Student: The target is a response regulator receiver domain-containing protein from Bradyrhizobium.

Its sequence is: MSQDPFIACIDDDKSVRDAIEGFLKAFGFAVQAFSSAEDFMQSGRLNQTSCLIADVKLPGMSGIQLQQRLTASGQRVPTIFITAFSDPHRRAQALGAGAICFLEKPITKDDLLNCIQLALEQRREGGSS

The starting minibinder, 63 residues long, is: PSNFERVLARVRRAARARGLRATRRDVRRLRRFLDANQSGGPLADDLVDLLAEGAFAILFSAR

Predicted starting complex, target first:
């Protein structure tokens, strides 16, 4: 409870996982990267996760399907989506499903940190413990 | 150029803009940072940019 916010990152590309993990650690976040949505769900980390950063297109369960599944199970996690594809329809779909942010590559420091701050604020507001 | 060289170039550019210089120790710390985050091949430019931002913060934010 009184530990640093934990960020989960899901991307099937190891270079993306490594770069994002390294970046977040450099800025003082606790972070773990997963290669699939299934691995994240089975990790036991859901209740500890303050912010989820996920690729929209994943093998198996997509990032949007993961968010829908978490919402259905009552395990809402503030989510930031990242995509290589500029697609206004997919952006509207992700945000309509409750995503905090929808980020297009190329990813910048400011966009990612600002979105993380928004996600952490929503977690605090949603959890009046 | 290697991912290391690409990141170092970006860090040096950012440092120069702020009147800072990476020392030999800074370069060693950067390599250690990248070894902890290594991948198998060339990184996309935005991933290099992110790692450079992280590296810059590690090297210079504690001033």
């Amino acid at each position: 409870m009184s530990q640093d916010p934990f960020i989960a990152c899901i991307d099937d590309d190891k270079s993306v996982r490594d770069a994002i993990e390294g970046f977040l650690k450099a800025f003082g976040f606790a972070v773990q990267a997963f290669s699939s949505a299934e691995d994240f769900m089975q990790s036991g980390r859901l209740n500890q996760t303050s912010c989820l950063i996920a690729d929209v297109k994943l093998p198996g369960m997509s990032g949007i399907q993961l968010q829908q599944r978490l919402t259905a199970s009552g395990q809402r996690v503030p989510t930031i989506f990242i995509t290589a594809f500029s697609d206004p329809h997919r952006r509207a779909q992700a945000l309509g499903a409750g995503a905090i942010c929808f980020l297009e590559k190329p990813i910048t420091k400011d966009d990612l940190l600002n979105c993380i701050q928004l996600a952490l604020e929503q977690r605090r507001e949603g959890g009046s413990s | 150029p290697s991912n290391f060289e690409r990141v170092l170039a970006r860090v040096r550019r950012a440092a120069r803009a702020r009147g800072l210089r990476a020392t030999r120790r800074d370069v060693r710390r950067l390599r250690r940072f990248l070894d902890a985050n290594q991948s198998g091949g060339p990184l996309a430019d935005d991933l290099v940019d992110l790692l450079a931002e992280g590296a810059f913060a590690i090297l210079f934010s504690a001033r």

Where do they meet?

Tutor: The site combines a helical face of the target, from Ser15 to Phe27, with its Lys105–Thr108 loop and the helical Lys109. The binder covers it mainly with helix 3. Every structure and outcome here is computed, and none rests on a binding measurement. Each variant is compared with the parent sequence, the best design so far.

Student: The binder's loop residue Ser39 rests against target Ser15. What happens with asparagine in its place?

Tutor: Predicted binding is weaker. No reliable bound arrangement emerges, so new contacts are unknown, but the loop may prefer a smaller side chain here.

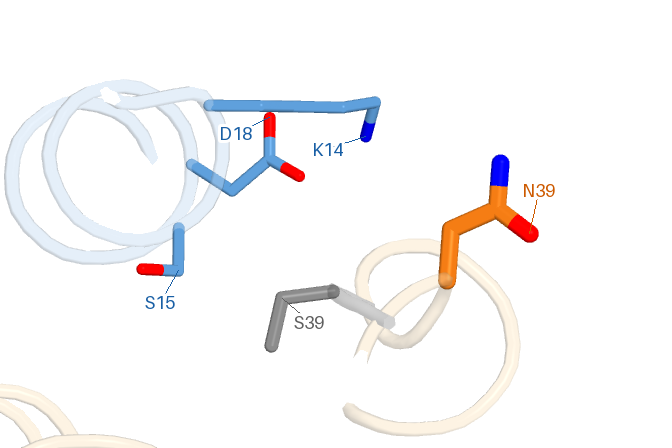
Asparagine (orange) in place of binder Ser39 (gray), with target Lys14, Ser15 and Asp18 in blue. These views use one predicted model apiece and draw its polar contacts as dashes; the discussion ignores those that don't recur across predictions.

Student: On helix 3, Leu47 touches target Ser15, Val16 and Ala19. How does tryptophan fare there?

Tutor: It is predicted to be strongly deleterious, and the binder's placement becomes uncertain. The double ring is probably too bulky where leucine lies close against the target helix.

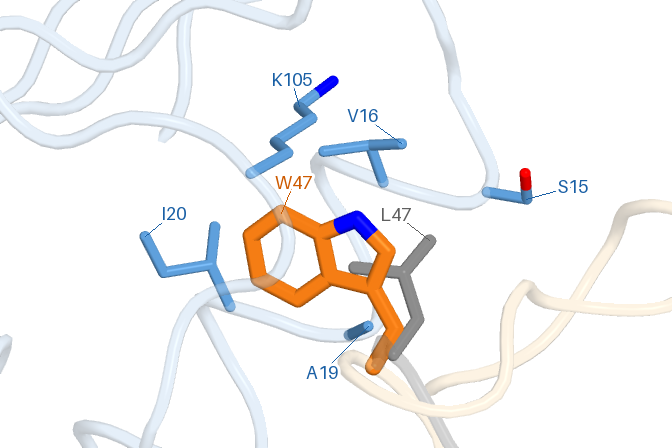
Tryptophan in place of Leu47, with target Ser15, Val16 and Ala19.

Student: Glu53, on the same binder helix, contacts target Phe23 and forms a salt bridge with target Lys109. What about arginine in its place?

Tutor: Predicted binding is much weaker, with no dependable model of the complex. Reversing the charge likely turns attraction to that lysine into repulsion.

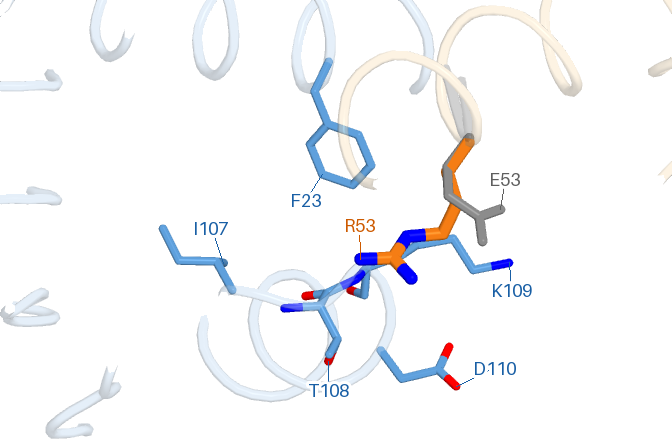
Arginine in place of Glu53, with target Phe23, Lys109 and Asp110.

Student: And glutamine in place of Glu53, facing those same two residues?

Tutor: That mutation is also predicted to be highly deleterious. Its contacts are unresolved, but glutamine keeps roughly glutamate's shape without the charge, which suggests that the salt bridge matters.

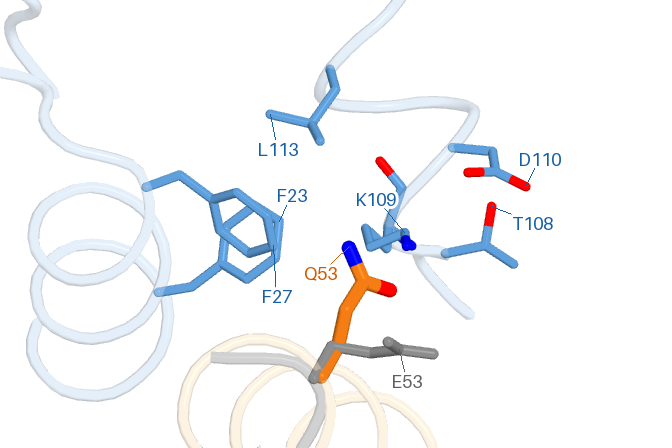
Glutamine in place of Glu53, with target Phe23, Phe27 and Lys109.

Student: Back beside target Ser15, what does aspartate in place of Ser39 do?

Tutor: It greatly weakens predicted binding and leaves the docking unclear. Like asparagine, it is larger than serine, and its charge may additionally repel the target's nearby Asp18.

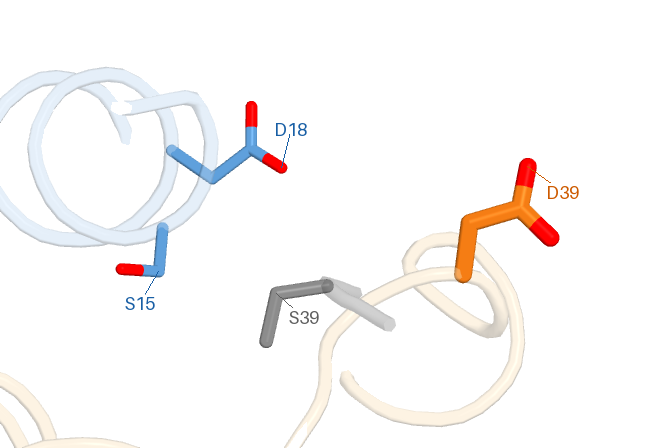
Aspartate in place of Ser39, with target Ser15 and Asp18.

Student: What about tyrosine in place of Glu53, next to target Phe23 and Lys109?

Tutor: Predicted binding is far weaker, and no trustworthy contacts emerge. Whatever an aromatic ring might offer the phenylalanine, it apparently cannot replace the charge pairing with the lysine.

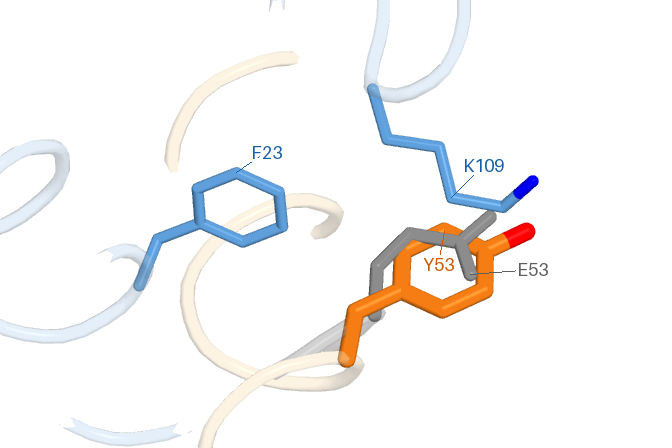
Tyrosine in place of Glu53, with target Phe23 and Lys109.

Student: Leu51 on binder helix 3 sits against target Ala19. How does methionine compare?

Tutor: It is predicted to be very deleterious, with the binder's position left in doubt. Both residues are hydrophobic, so leucine's branched shape may be what suits this spot.

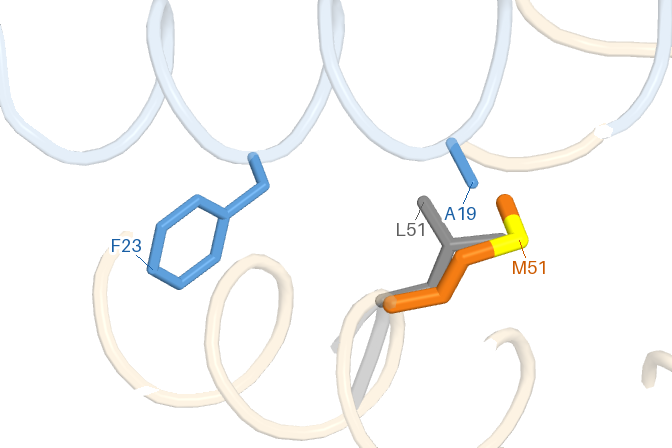
Methionine in place of Leu51, with target Ala19 and Phe23.

Student: Its neighbour Leu50 meets target Phe23, Ile107 and Thr108. What follows from isoleucine in its place?

Tutor: Much weaker predicted binding, without a well-defined complex. Isoleucine has the same volume but branches nearer the backbone, which could spoil the fit between the target's helix and loop.

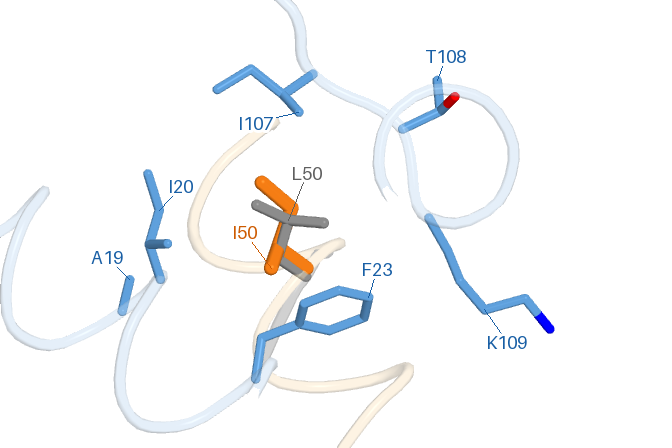
Isoleucine in place of Leu50, with target Phe23, Ile107 and Thr108.

Student: And glutamate in place of Leu51, over target Ala19?

Tutor: This is predicted to be strongly deleterious. The geometry is uncertain, but burying a carboxylate against a nonpolar surface is probably costly. The starting design remains the parent sequence.

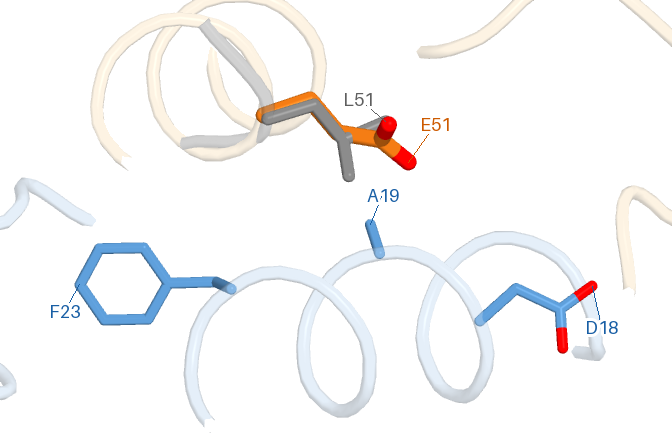
Glutamate in place of Leu51, with target Asp18, Ala19 and Phe23.

Student: Ala62, in the binder's tail, has no consistent contact with the target. What does glycine do there?

Tutor: It is predicted to be beneficial, and this variant becomes the parent sequence. Glycine makes no lasting contact either, so the contacts do not explain the gain.

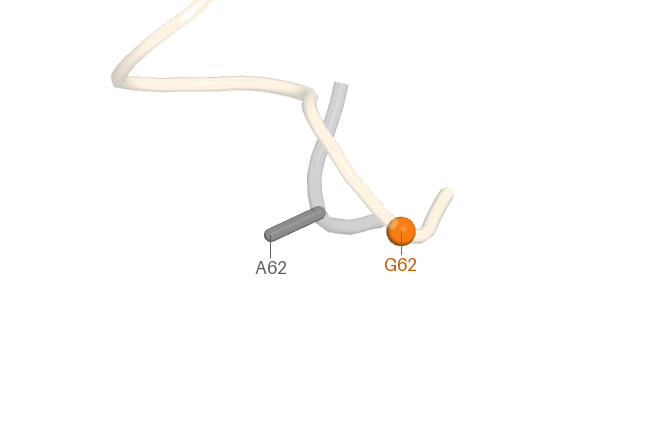
Glycine in place of Ala62, with no target residue near enough to draw.

Student: In this parent sequence, Leu50 touches target Phe23, Ile107 and Lys109. What about phenylalanine in its place?

Tutor: Predicted binding is far weaker, and the binder cannot be placed reliably. A rigid ring likely overfills the space that leucine occupies.

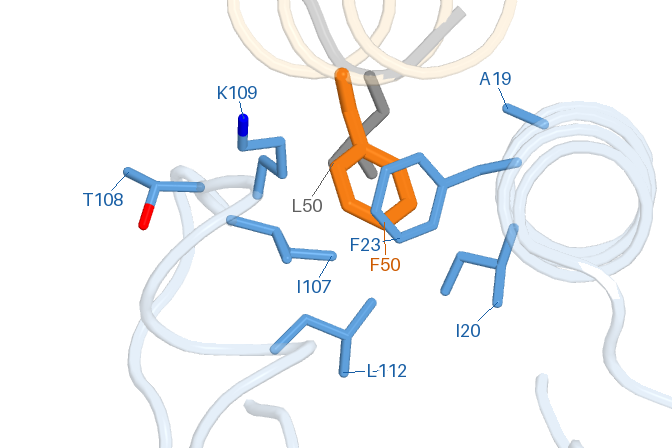
Phenylalanine in place of Leu50, with target Phe23, Ile107 and Lys109.

Student: Further along helix 3, Ile58 leans on target Ala26. How does the variant with proline there fare?

Tutor: The mutation is predicted to be highly deleterious, leaving no clear interface. Proline lacks the backbone hydrogen used in helical hydrogen bonds, so it may distort the helix as well as remove isoleucine's contact.

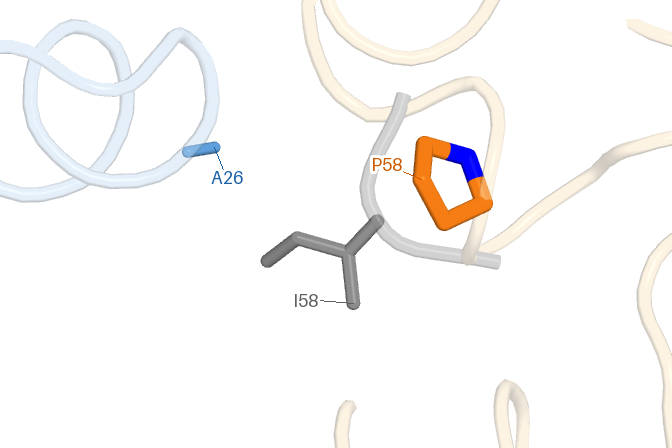
Proline in place of Ile58, with target Ala26.

Student: And histidine in place of Ile58, against the same alanine?

Tutor: Again predicted binding is much weaker, with unresolved contacts. A flat, polar ring is presumably a poor substitute for an aliphatic side chain against alanine's methyl group.

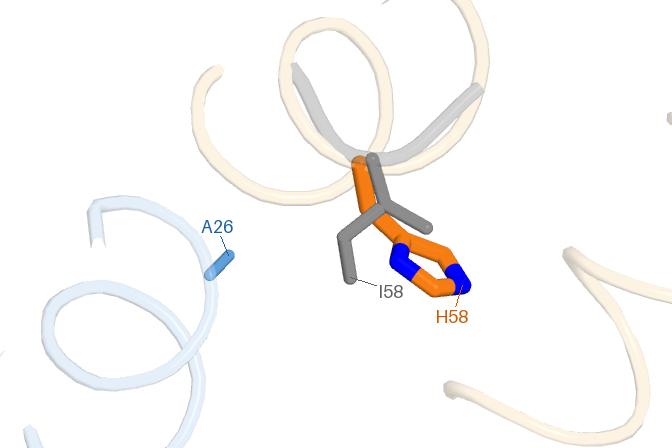
Histidine in place of Ile58, with target Ala26.

Student: The adjacent binder residue, Ala57, contacts target Phe27. What happens with lysine in its place?

Tutor: Predicted binding is stronger, and Lys57 joins Gly62 in the parent sequence. Lysine still lies against Phe27 and shows no salt bridge. Its long hydrocarbon stem may cover more of the ring while its charged tip stays in water.

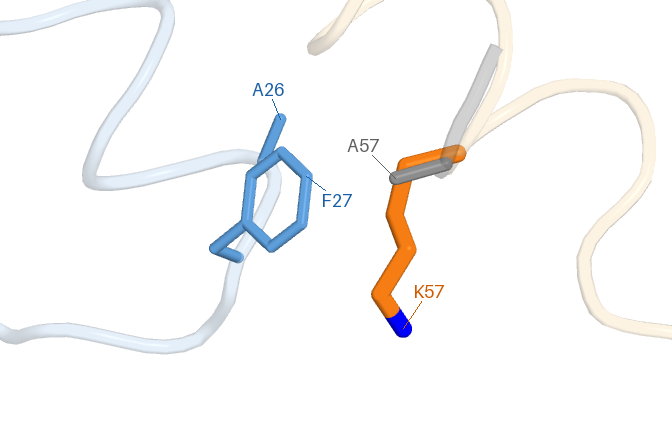
Lysine in place of Ala57, with target Ala26 and Phe27.

Student: What about methionine in place of Leu50, amid target Phe23, Ile107 and Lys109?

Tutor: It is predicted to be strongly deleterious, and the docking is uncertain. Together with isoleucine and phenylalanine, this suggests that the site selects leucine's shape, beyond simple hydrophobicity.

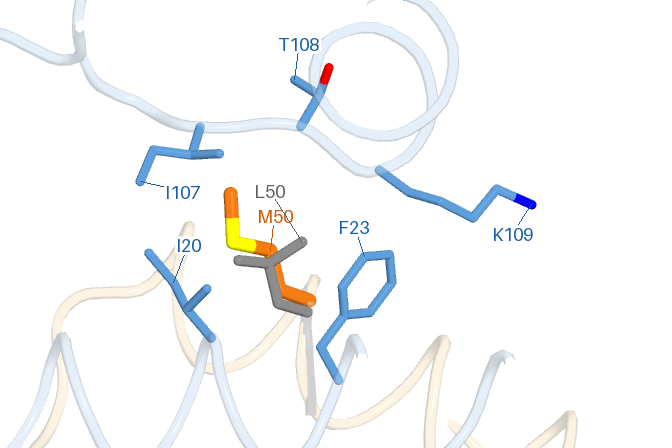
Methionine in place of Leu50, with target Phe23, Ile107 and Lys109.

Student: The binder's loop residue Gln38 only grazes target Asp18. How does serine do there?

Tutor: The mutation is predicted to be beneficial and is carried forward. Ser38 makes the same marginal contact, so the interface offers no clear explanation. A small polar residue may simply suit the loop.

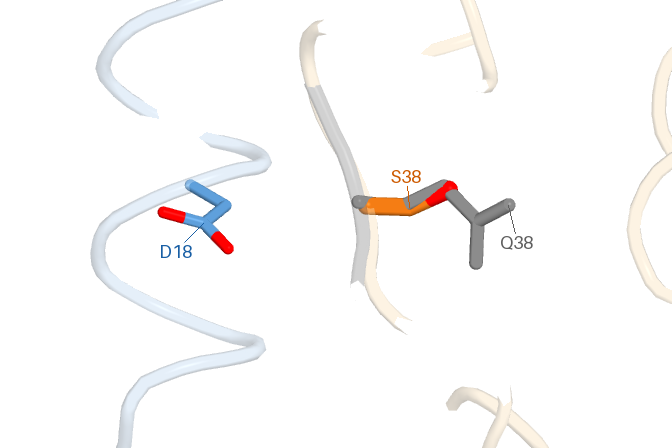
Serine in place of Gln38, with target Asp18.

Student: Gly54 on helix 3 lightly brushes target Phe23, Ala26 and Phe27. What does leucine in its place do?

Tutor: Predicted binding becomes far weaker, with no settled arrangement. Glycine probably lets the two helices approach closely, and leucine would wedge them apart. Sparse contact need not mean spare room.

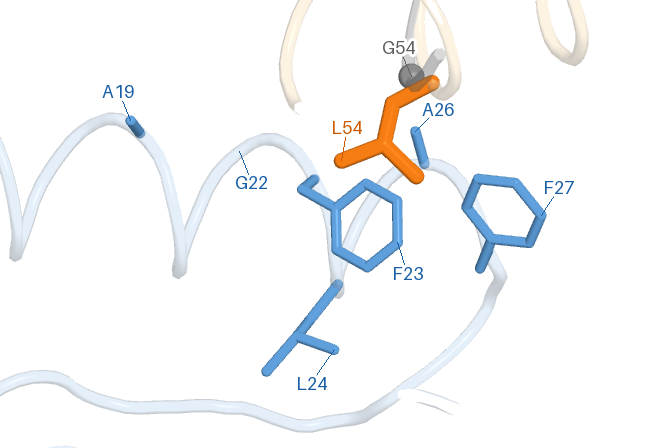
Leucine in place of Gly54, with target Phe23, Ala26 and Phe27.

Student: And serine in place of Lys57, which lies against target Phe27?

Tutor: That is predicted to be deleterious, so lysine stays. Serine still touches Phe27 and adds a hydrogen bond to the backbone of target Ala26. That bond apparently does not make up for losing the longer side chain.

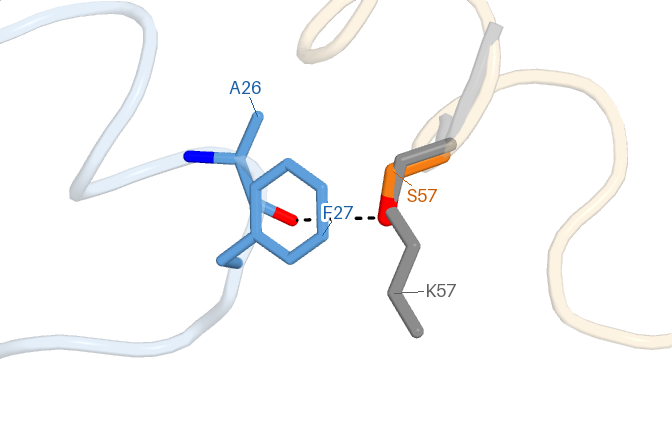
Serine in place of Lys57, with target Ala26 and Phe27.

Student: Asp46, early in helix 3, contacts target Pro106 and Ile107 and hydrogen-bonds to the latter's backbone. What about phenylalanine there?

Tutor: Predicted binding is much weaker, and the new contacts cannot be trusted. Phenylalanine's side chain cannot make that hydrogen bond, and its bulk may crowd the target loop.

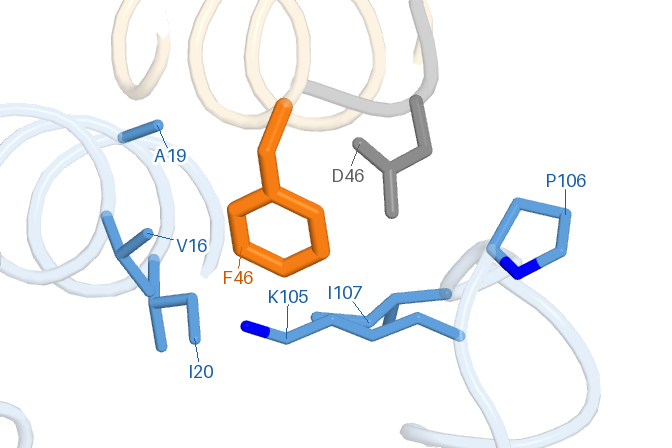
Phenylalanine in place of Asp46, with target Lys105, Pro106 and Ile107.

Student: Which design is best overall?

Tutor: The one with serine in place of Gln38, lysine in place of Ala57 and glycine in place of Ala62. Its predicted binding is far stronger than the starting design's, and its interface is modelled with confidence.

Its sequence is: PSNFERVLARVRRAARARGLRATRRDVRRLRRFLDANSSGGPLADDLVDLLAEGAFKILFSGR

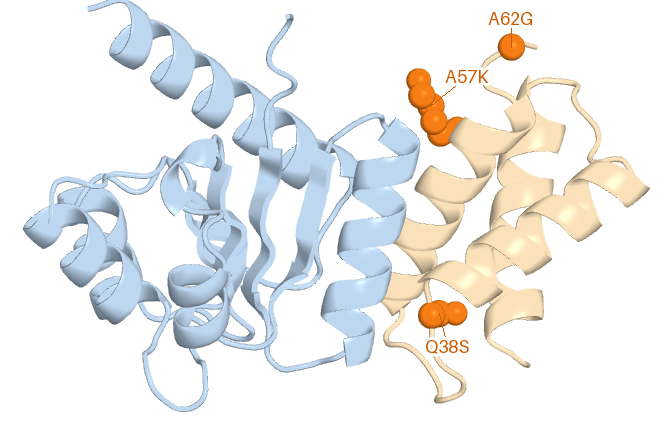
The whole final complex, with the target pale blue, the binder pale orange and side chains that differ from the start as orange spheres.

Student: So what does this target want from a binder?

Tutor: The predictions favor a closely fitted helix with a nonpolar middle and an acidic anchor on either side. Binder Leu47 covers target Ser15, Val16 and Ala19, Leu50 fits between target Phe23 and Ile107, and Leu51 meets target Ala19. The anchors are Asp46, hydrogen-bonded to the backbone of target Ile107, and Glu53, paired with target Lys109.

Further along the binder, they favor tiny Gly54, long Lys57 against target Phe27, and aliphatic Ile58 against target Ala26. Binder Phe33 and Asn37 on helix 2 also touch target Gly22, though no variant tests them. In the binder's loops, small residues are preferred at 38, 39 and 62, for less clear reasons.

The predictions argue against adding bulk at binder positions 47 or 54, losing either acidic anchor, putting proline or histidine at 58, and replacing Leu50 or Leu51, even with similar hydrophobic residues.